# Reading substitutions in a nanobody interface

The starting design is a nanobody (VHH) modelled against a pyridoxamine 5'-phosphate oxidase putative domain-containing protein.

Target sequence: MEEINLKNLVKEIVEKATALKNKYTDEKHAPVNYACVFSQNDEEFNILSASAKQIGDVIKETPTGPLFHILPLDTVSGQLKLLKIRQADKTRPERGDADFTVDAYQDFKKKHISQDIFKLIKKDDFEMIELMESGYDVRAYFSNPPLDKQLNIN

Starting nanobody: EVQLVESGGGLVQPGGSLTLSCAASGFTVSDYTMAWYRQAPGKKRELVAGILYSGTTRYMDSVKGRFTISRDNAKNSVYLQMNSLRAEDTAVYYCARDDGFYDDTEKEFHWGQGTLVTVSS

Structure prediction before any mutation:
Amino acid sequence: MEEINLKNLVKEIVEKATALKNKYTDEKHAPVNYACVFSQNDEEFNILSASAKQIGDVIKETPTGPLFHILPLDTVSGQLKLLKIRQADKTRPERGDADFTVDAYQDFKKKHISQDIFKLIKKDDFEMIELMESGYDVRAYFSNPPLDKQLNIN
Amino acid sequence: EVQLVESGGGLVQPGGSLTLSCAASGFTVSDYTMAWYRQAPGKKRELVAGILYSGTTRYMDSVKGRFTISRDNAKNSVYLQMNSLRAEDTAVYYCARDDGFYDDTEKEFHWGQGTLVTVSS
Repeated sequence: MEEINLKNLVKEIVEKATALKNKYTDEKHAPVNYACVFSQNDEEFNILSASAKQIGDVIKETPTGPLFHILPLDTVSGQLKLLKIRQADKTRPERGDADFTVDAYQDFKKKHISQDIFKLIKKDDFEMIELMESGYDVRAYFSNPPLDKQLNIN
Repeated sequence: EVQLVESGGGLVQPGGSLTLSCAASGFTVSDYTMAWYRQAPGKKRELVAGILYSGTTRYMDSVKGRFTISRDNAKNSVYLQMNSLRAEDTAVYYCARDDGFYDDTEKEFHWGQGTLVTVSS
């Protein structure tokens, strides 16, 4: 195991995503419900996945990487219990992303969706709003329903 | 409407090869993460391989080095090349479109009808 510390990396990703959220929204207290590390190459993916197995269990294998239910990890936006390690993807050069729970999602959507920095991603059974800015090494998401509710994680 | 039609399954001896095809309609395969899953009798459906919308591929350890997922955007199709087949690869194979950020529920996938692969001496 080289110098990568998974817990510190995840906390940094959530911290940066929280800063991005707070810069462009009034949702200062929206809690994190999910985070993802974007592995930069296959070696890092293997190291990070092995580290994640030490702090949680794989609850689902996905086409883009394993999803872990982890021991609660304290972050600036609350305790994190869901962590995905994403396989390396050259079209996603960021370090990761985080998903935040907003209480009044429809009002939040109306307020922000007309701004170019926000992108609606609509699926059959749910949707999410993506917030991305050049210069932030992370993405922020606002899923409805929230990810933990979709997975029945309390 | 979204449709996924798998084909290419059959009976093959251990060590043999098969190519599975998934013809997609109602959407463009390159806009989605696509995957192959399999389900052996009495087992849960499990991921085999995925191809991200970016083209990056992912394989489960049980098939890594033996199976190759690919797509042909001109034919709007996804393929699974299966080499060095083993008895434990016997299953119904399903093509799936990942519709969601949370690709961990069956509600988030569109599924084909499946194609049976039997590996037997």

Numbering runs sequentially along each chain and follows no antibody scheme. The nanobody's framework and its CDR1 and CDR2 loops gather around the target's E61 to G65 turn, with CDR2 also reaching the target loop that carries Q87, D89 and R92. CDR3 lies across target strands, meeting K60, K84 and a largely nonpolar patch of F126, M128 and Y141.

All structures and all gains or losses in binding described here are computed, and none has been checked by experiment. Each variant is compared with its parent sequence, the best design up to that point. Substitutions always refer to the binder.

## 1. S54K/Y102I

Problem: How does S54K in CDR2 fare alongside Y102I in CDR3?

Solution: The variant ranks lower. In the parent sequence, S54 hydrogen-bonds to target D89, while Y102 rests against target F126 and L147. The variant has no reliable pose, so the contacts cannot show which substitution is responsible.

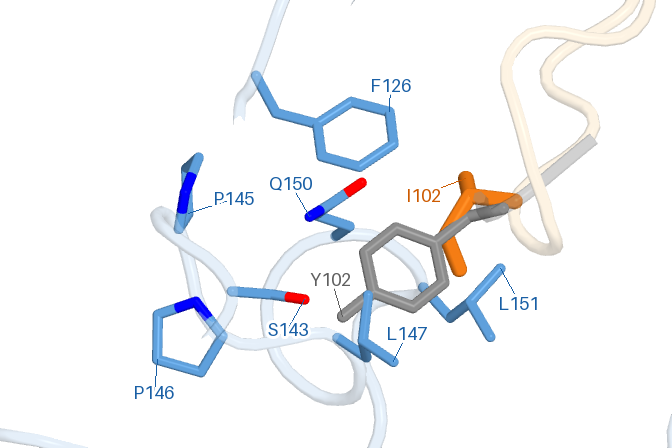
Y102I is shown with the old side chain in gray, the new one in orange and target residues, including F126 and L147, in blue. In every panel, a dashed line is a polar contact in that particular model; the discussion ignores those that don't recur across predictions.

## 2. R58N/D99L

Problem: What follows from R58N in CDR2 with D99L in CDR3?

Solution: Predicted affinity falls. Binder R58 forms a salt bridge with target E61 and a hydrogen bond to the target's T62 backbone, whereas binder D99 only grazes target K123. The new arrangement is uncertain, but a neutral asparagine cannot preserve the charge pair.

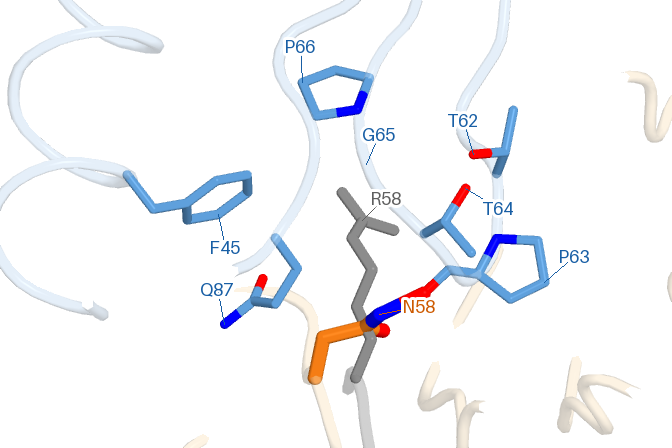
R58N appears beside target T62, P63 and Q87.

## 3. L52Y/Y102K

Problem: L52Y adds a ring to CDR2, and Y102K removes one from CDR3. What is the result?

Solution: The pair is disfavored by the calculation. Binder L52 originally lies against target T64 and D89. Tyrosine may crowd that spot, or lysine may suit target F126 and L147 poorly, but no dependable model settles the matter.

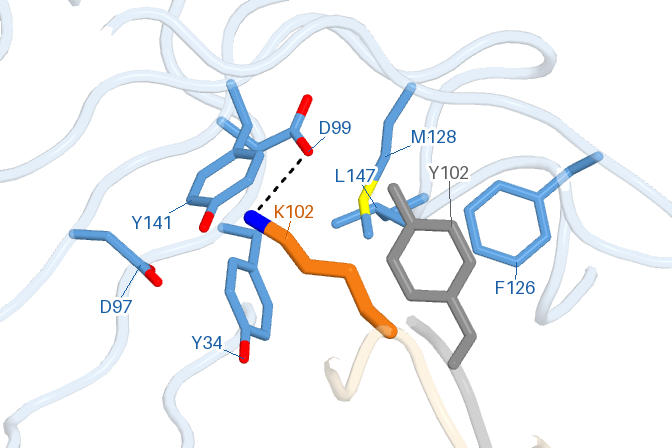
Y102K is drawn with target Y34, F126 and L147.

## 4. F101W

Problem: Does enlarging a CDR3 ring through F101W matter?

Solution: Predicted binding is essentially unchanged. Binder F101 contacts target M128 and Y141. Tryptophan keeps M128, reaches target I121 and R92, and hydrogen-bonds to R92 through its backbone. Meanwhile, binder Y102 leaves target F126, and binder D103 loses its hydrogen bond to target T62. Gains and losses may cancel, and the substitution is not carried forward.

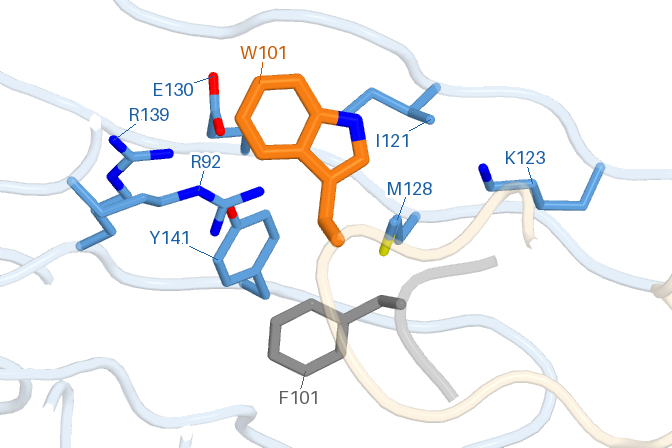
F101W is shown near target R92, I121 and M128, with the old binder laid onto the new pose.

## 5. R58S

Problem: What happens when R58S alone puts a small polar residue in CDR2?

Solution: The substitution is predicted to be damaging. Besides pairing with target E61, the arginine lies along target P63, T64, G65 and Q87. The variant cannot be placed with confidence, but serine has no charge and probably too little reach to do the same work.

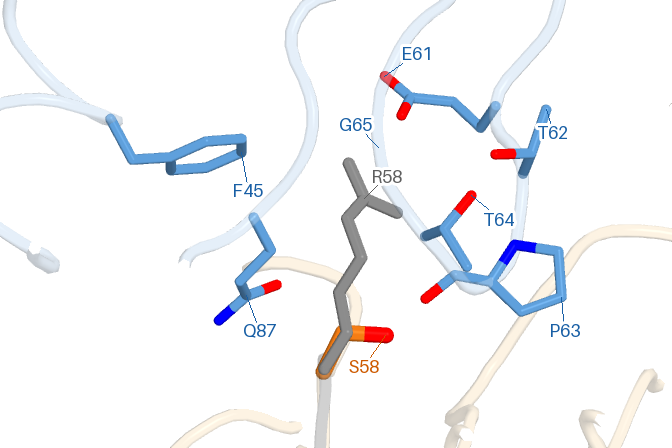
R58S is overlaid on the parent's pose beside target E61, T62 and P63.

## 6. S54F/D99I

Problem: How do two hydrophobic substitutions, S54F in CDR2 and D99I in CDR3, compare with the parent sequence?

Solution: Predicted binding is reduced. Phenylalanine cannot supply the serine's hydrogen bond to target D89, and binder D99 has little target contact to lose. The missing bond is a plausible cause, though the pose is unresolved and an effect on CDR3 shape is also possible.

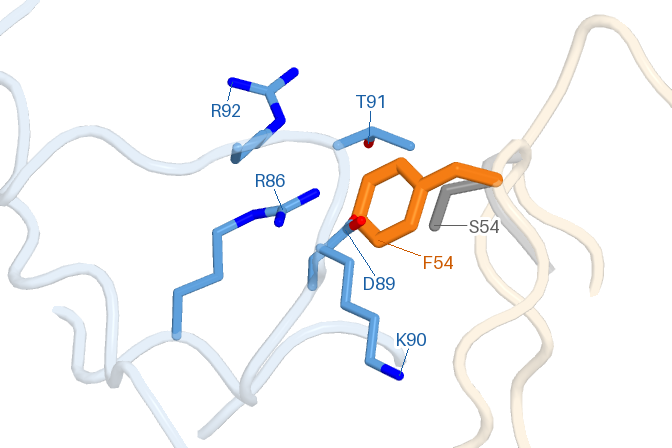
S54F is superimposed on the parent's pose near target D89, T91 and R92.

## 7. R58L

Problem: What does a nonpolar side chain do in CDR2, as in R58L?

Solution: This variant ranks lower. Leucine could mimic part of arginine's hydrocarbon stem, but its side chain cannot bond to target E61 or the T62 backbone. No trustworthy pose emerges, yet together with R58S the result suggests that arginine's charged tip matters.

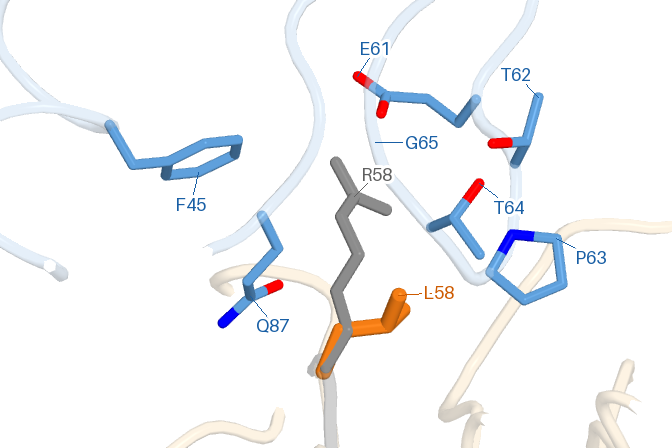
R58L is set onto the parent's pose next to target E61, T62 and G65.

## 8. A35W/F101L

Problem: What comes of combining A35W in CDR1 with F101L in CDR3?

Solution: The calculation disfavors it. Binder A35 sits against target P63, where tryptophan may not fit, and leucine replaces the ring that meets target M128 and Y141. Without a reliable structure, their effects cannot be separated.

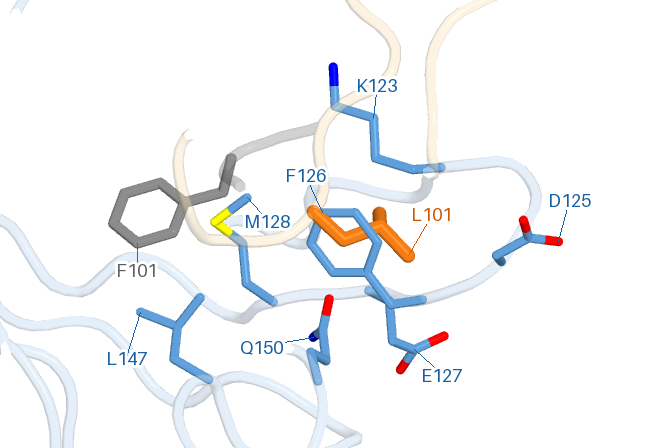
F101L is laid onto the parent's pose with target K123, F126 and M128.

## 9. R58L/D103T

Problem: R58L in CDR2 and D103T in CDR3 remove opposite charges. How does the variant rank?

Solution: It ranks lower. Binder R58 pairs with target E61, while binder D103 pairs with target K84 and hydrogen-bonds to target T62. The new contacts are uncertain, but preserving net charge is unlikely to compensate for losing local salt bridges.

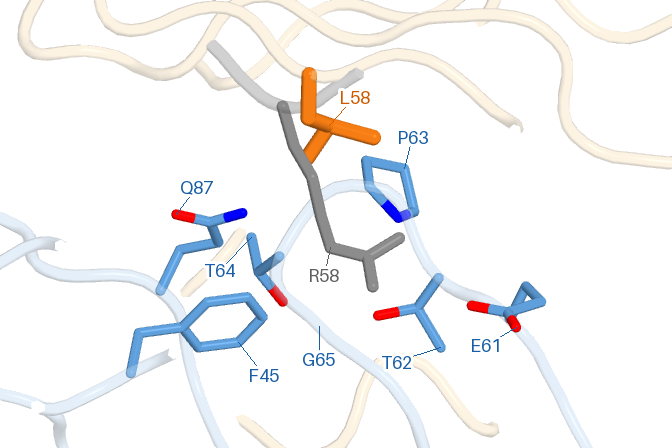
R58L is pictured with target E61, P63 and Q87.

## 10. R58S/F101I

Problem: What is expected when R58S in CDR2 is joined by F101I in CDR3?

Solution: Predicted affinity falls. The arginine facing target E61 and the ring facing target M128 and Y141 are both gone, and no clear pose results. R58S is disfavored alone, so this says little about isoleucine.

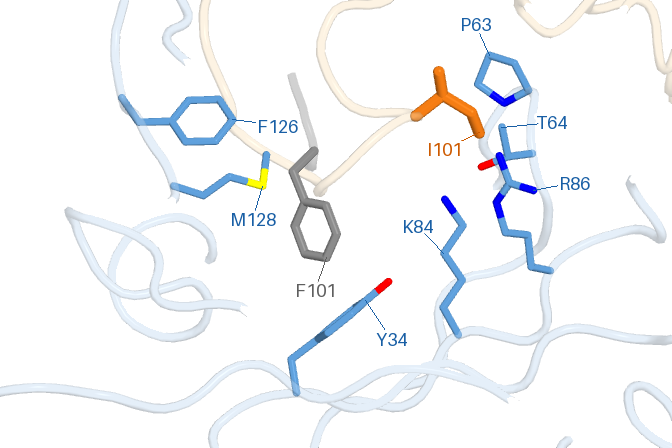
F101I is overlaid on the parent's pose among target Y34, F126 and M128.

## 11. Y102H

Problem: How does Y102H, a smaller polar ring in CDR3, perform?

Solution: Predicted binding is improved. Tyrosine contacts target F126 and L147, whereas histidine keeps L147 and meets target Y34 and M128. Binder F101 shifts from target M128 to I121, and binder D103 loses its hydrogen bond to target T62. The compact ring may fit better beside target Y34. Y102H enters the parent sequence.

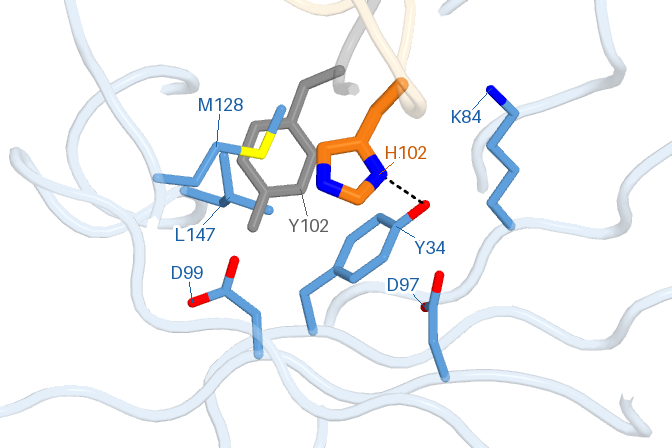
Y102H is shown with target Y34, M128 and L147, the old binder laid onto the new pose.

## 12. F101L/E108F

Problem: What is the effect of F101L/E108F, both in CDR3?

Solution: The pair is predicted to be advantageous. Binder L101 retains target I121 but gives up the phenylalanine's contacts with target E130 and Y141. Where binder E108 only brushes target K123, F108 nestles against target K123, F126 and M128. Covering this nonpolar surface may outweigh a lost salt bridge between binder K107 and target D125, although neither substitution is tested alone. Both are carried forward.

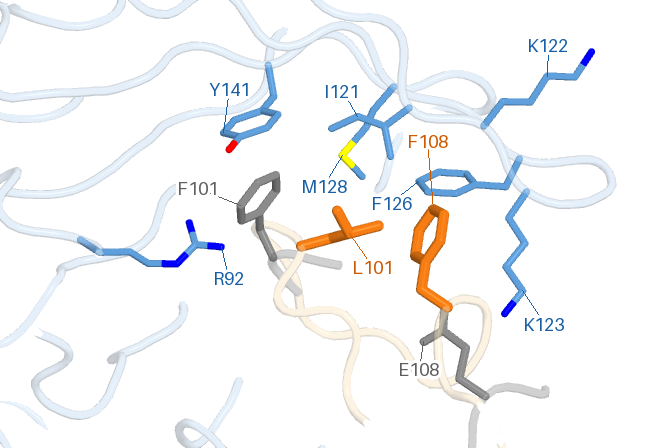
F101L/E108F is drawn with target I121, K123, F126 and M128.

## 13. H102Q/D103R

Problem: How does the design respond to H102Q/D103R at neighboring CDR3 positions?

Solution: Predicted affinity falls sharply. In the current parent sequence, H102 lies among target Y34, D97, M128 and Y141 and hydrogen-bonds to target D99. Glutamine instead touches target T64. Binder D103 contacts target Y34 and L147, but arginine moves into the histidine's site, forming salt bridges with target D97 and D99. These new charge pairs apparently cannot replace the histidine's fit.

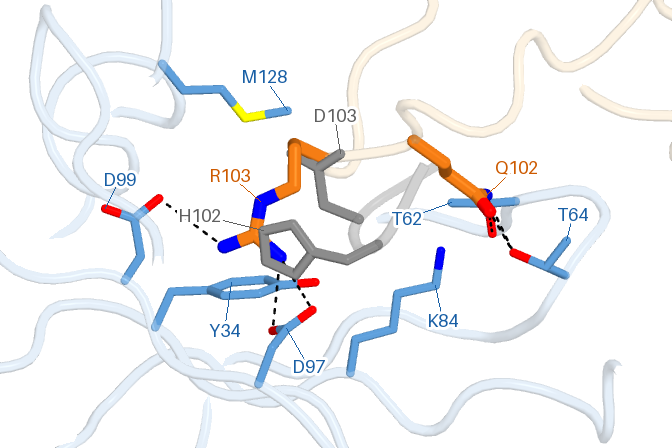
H102Q/D103R appears near target Y34, T64, D97 and D99, with the old binder laid onto the new pose.

## 14. L52M/R58Q

Problem: Where does the CDR2 pair L52M/R58Q rank?

Solution: It ranks far lower. Binder L52 touches target T64 and Q87, and binder R58 still bonds to target E61 and T62. The variant's placement is unreliable and methionine's role unknown, but the result fits the other arginine replacements, since glutamine also lacks the charge.

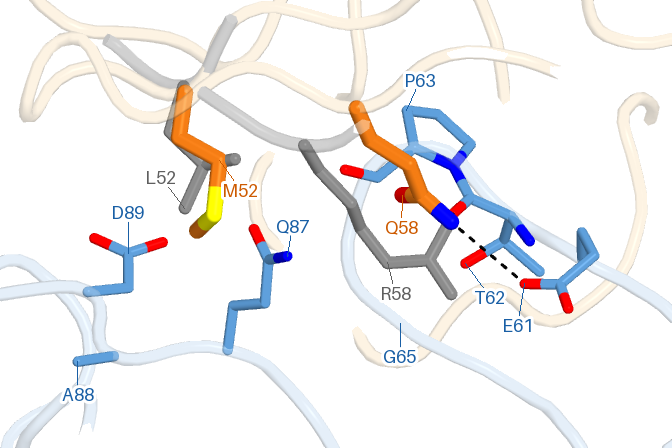
L52M/R58Q is pictured beside target E61, T62 and Q87.

## 15. A35W/L101W

Problem: What happens with tryptophan in both CDR1 and CDR3, as A35W/L101W?

Solution: The variant is strongly disfavored by the calculation. The original side chains contact target P63 and I121 respectively, and the new ones cannot be located confidently. Because tryptophan at 101 is tolerated in the starting design, crowding at 35 is the likelier explanation, though it is never isolated.

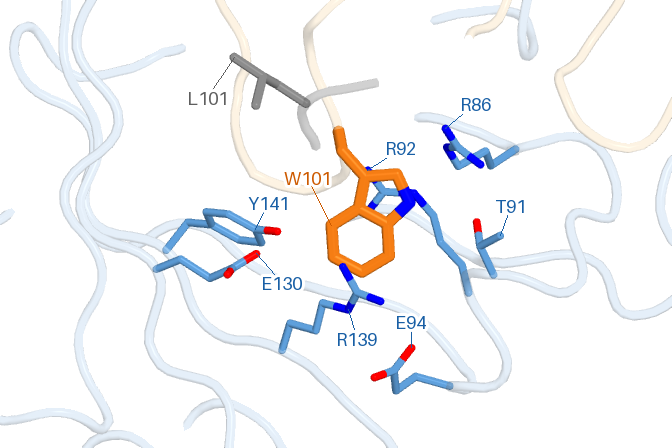
L101W is superimposed on the parent's pose near target R92, E130 and Y141.

## 16. H102I/E106Y

Problem: What does H102I/E106Y in CDR3 do to predicted binding?

Solution: Predicted binding is greatly reduced. Isoleucine still contacts target Y34, M128 and Y141, but the histidine's hydrogen bonds to target D99 and Y34 disappear. Binder position 106 only skims target K60 before and after. This suggests that the site around 102 needs polar bonding as well as packing, though E106Y may contribute.

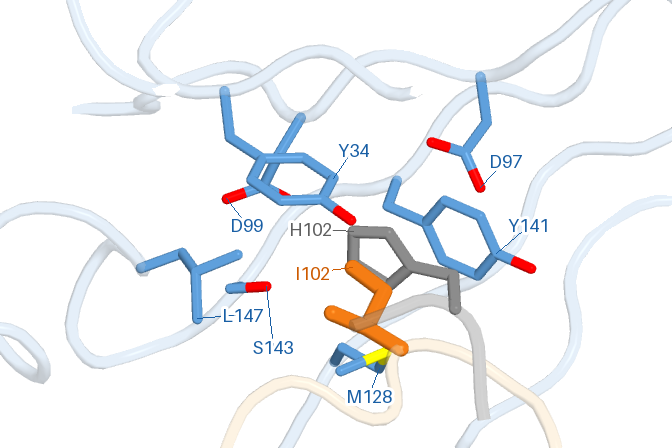
H102I is shown among target Y34, D99, M128 and Y141.

## 17. G50N/F108W

Problem: G50N in CDR2 and F108W in CDR3 both add bulk. What follows?

Solution: The pair is predicted to be very damaging. Binder G50 lightly touches target P63, and binder F108 lies against target K123, F126 and M128. Either site might be crowded by a larger residue, but there is no dependable pose to show which.

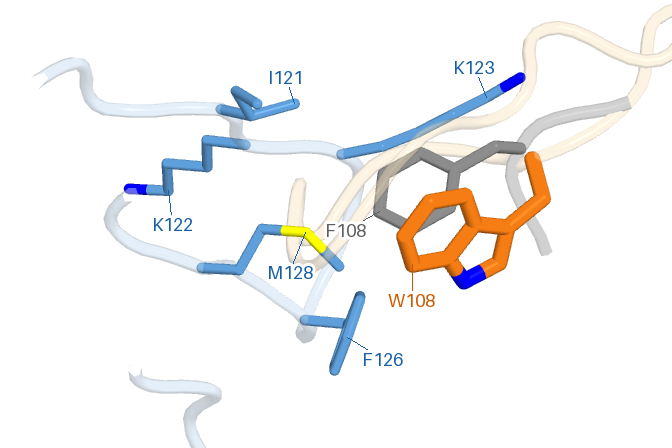
F108W is laid onto the parent's pose beside target K123, F126 and M128.

## 18. Y53S/G100D

Problem: How does Y53S in CDR2 fare with G100D in CDR3?

Solution: Predicted affinity rises. Binder Y53 rests on target T91, whereas serine only grazes target D89. Binder D100 keeps the glycine's backbone hydrogen bond to target R92 and adds a salt bridge with target R86, despite the like charge of target D89 nearby. Binder D104 also gains a hydrogen bond to target Y34. The new polar contacts may explain the gain, but credit belongs to the pair, and both are kept.

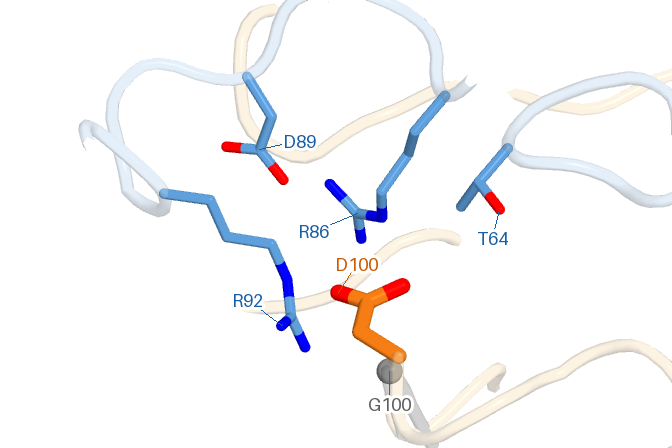
G100D is drawn with target R86, D89 and R92.

## What the predictions favor

The best design carries Y53S/G100D/F101L/Y102H/E108F. It ranks far higher than the start, and its interface is predicted with confidence.

Final nanobody: EVQLVESGGGLVQPGGSLTLSCAASGFTVSDYTMAWYRQAPGKKRELVAGILSSGTTRYMDSVKGRFTISRDNAKNSVYLQMNSLRAEDTAVYYCARDDDLHDDTEKFFHWGQGTLVTVSS

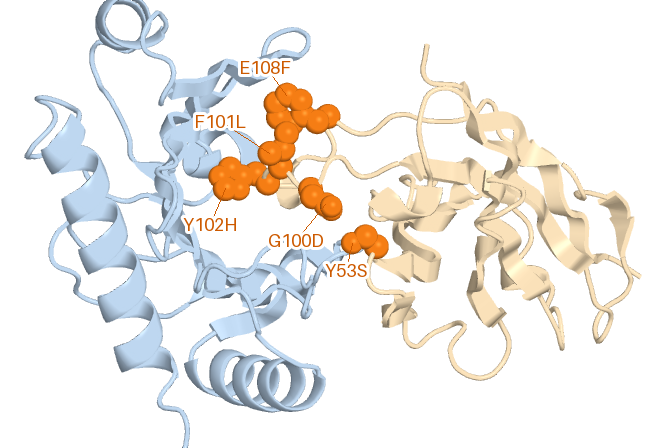
The whole final complex shows the target in pale blue, the binder in pale orange and the side chains that differ from the start as orange spheres.

At the target's E61 to G65 turn, the predictions favor arginine at binder position 58, pairing with E61 and bonding to the backbone. Binder T33, A35, Y37 and L47 surround target P63.

In CDR3, they favor histidine at 102, which combines packing on target Y34, M128 and Y141 with a hydrogen bond to target D99. Hydrophobic residues, here L101 and F108, cover target I121, F126 and M128. Around them, charges are matched: binder D100 meets target R86, binder D103 and D104 meet target K84, binder E106 meets target K60, and binder K107 meets target D125.

The clearest thing to avoid is replacing binder R58 with a neutral residue. On the less direct evidence of paired substitutions, the predictions also disfavor added bulk at binder positions 35, 50 and 54, isoleucine, lysine or glutamine at 102, and loss of the acid at 103.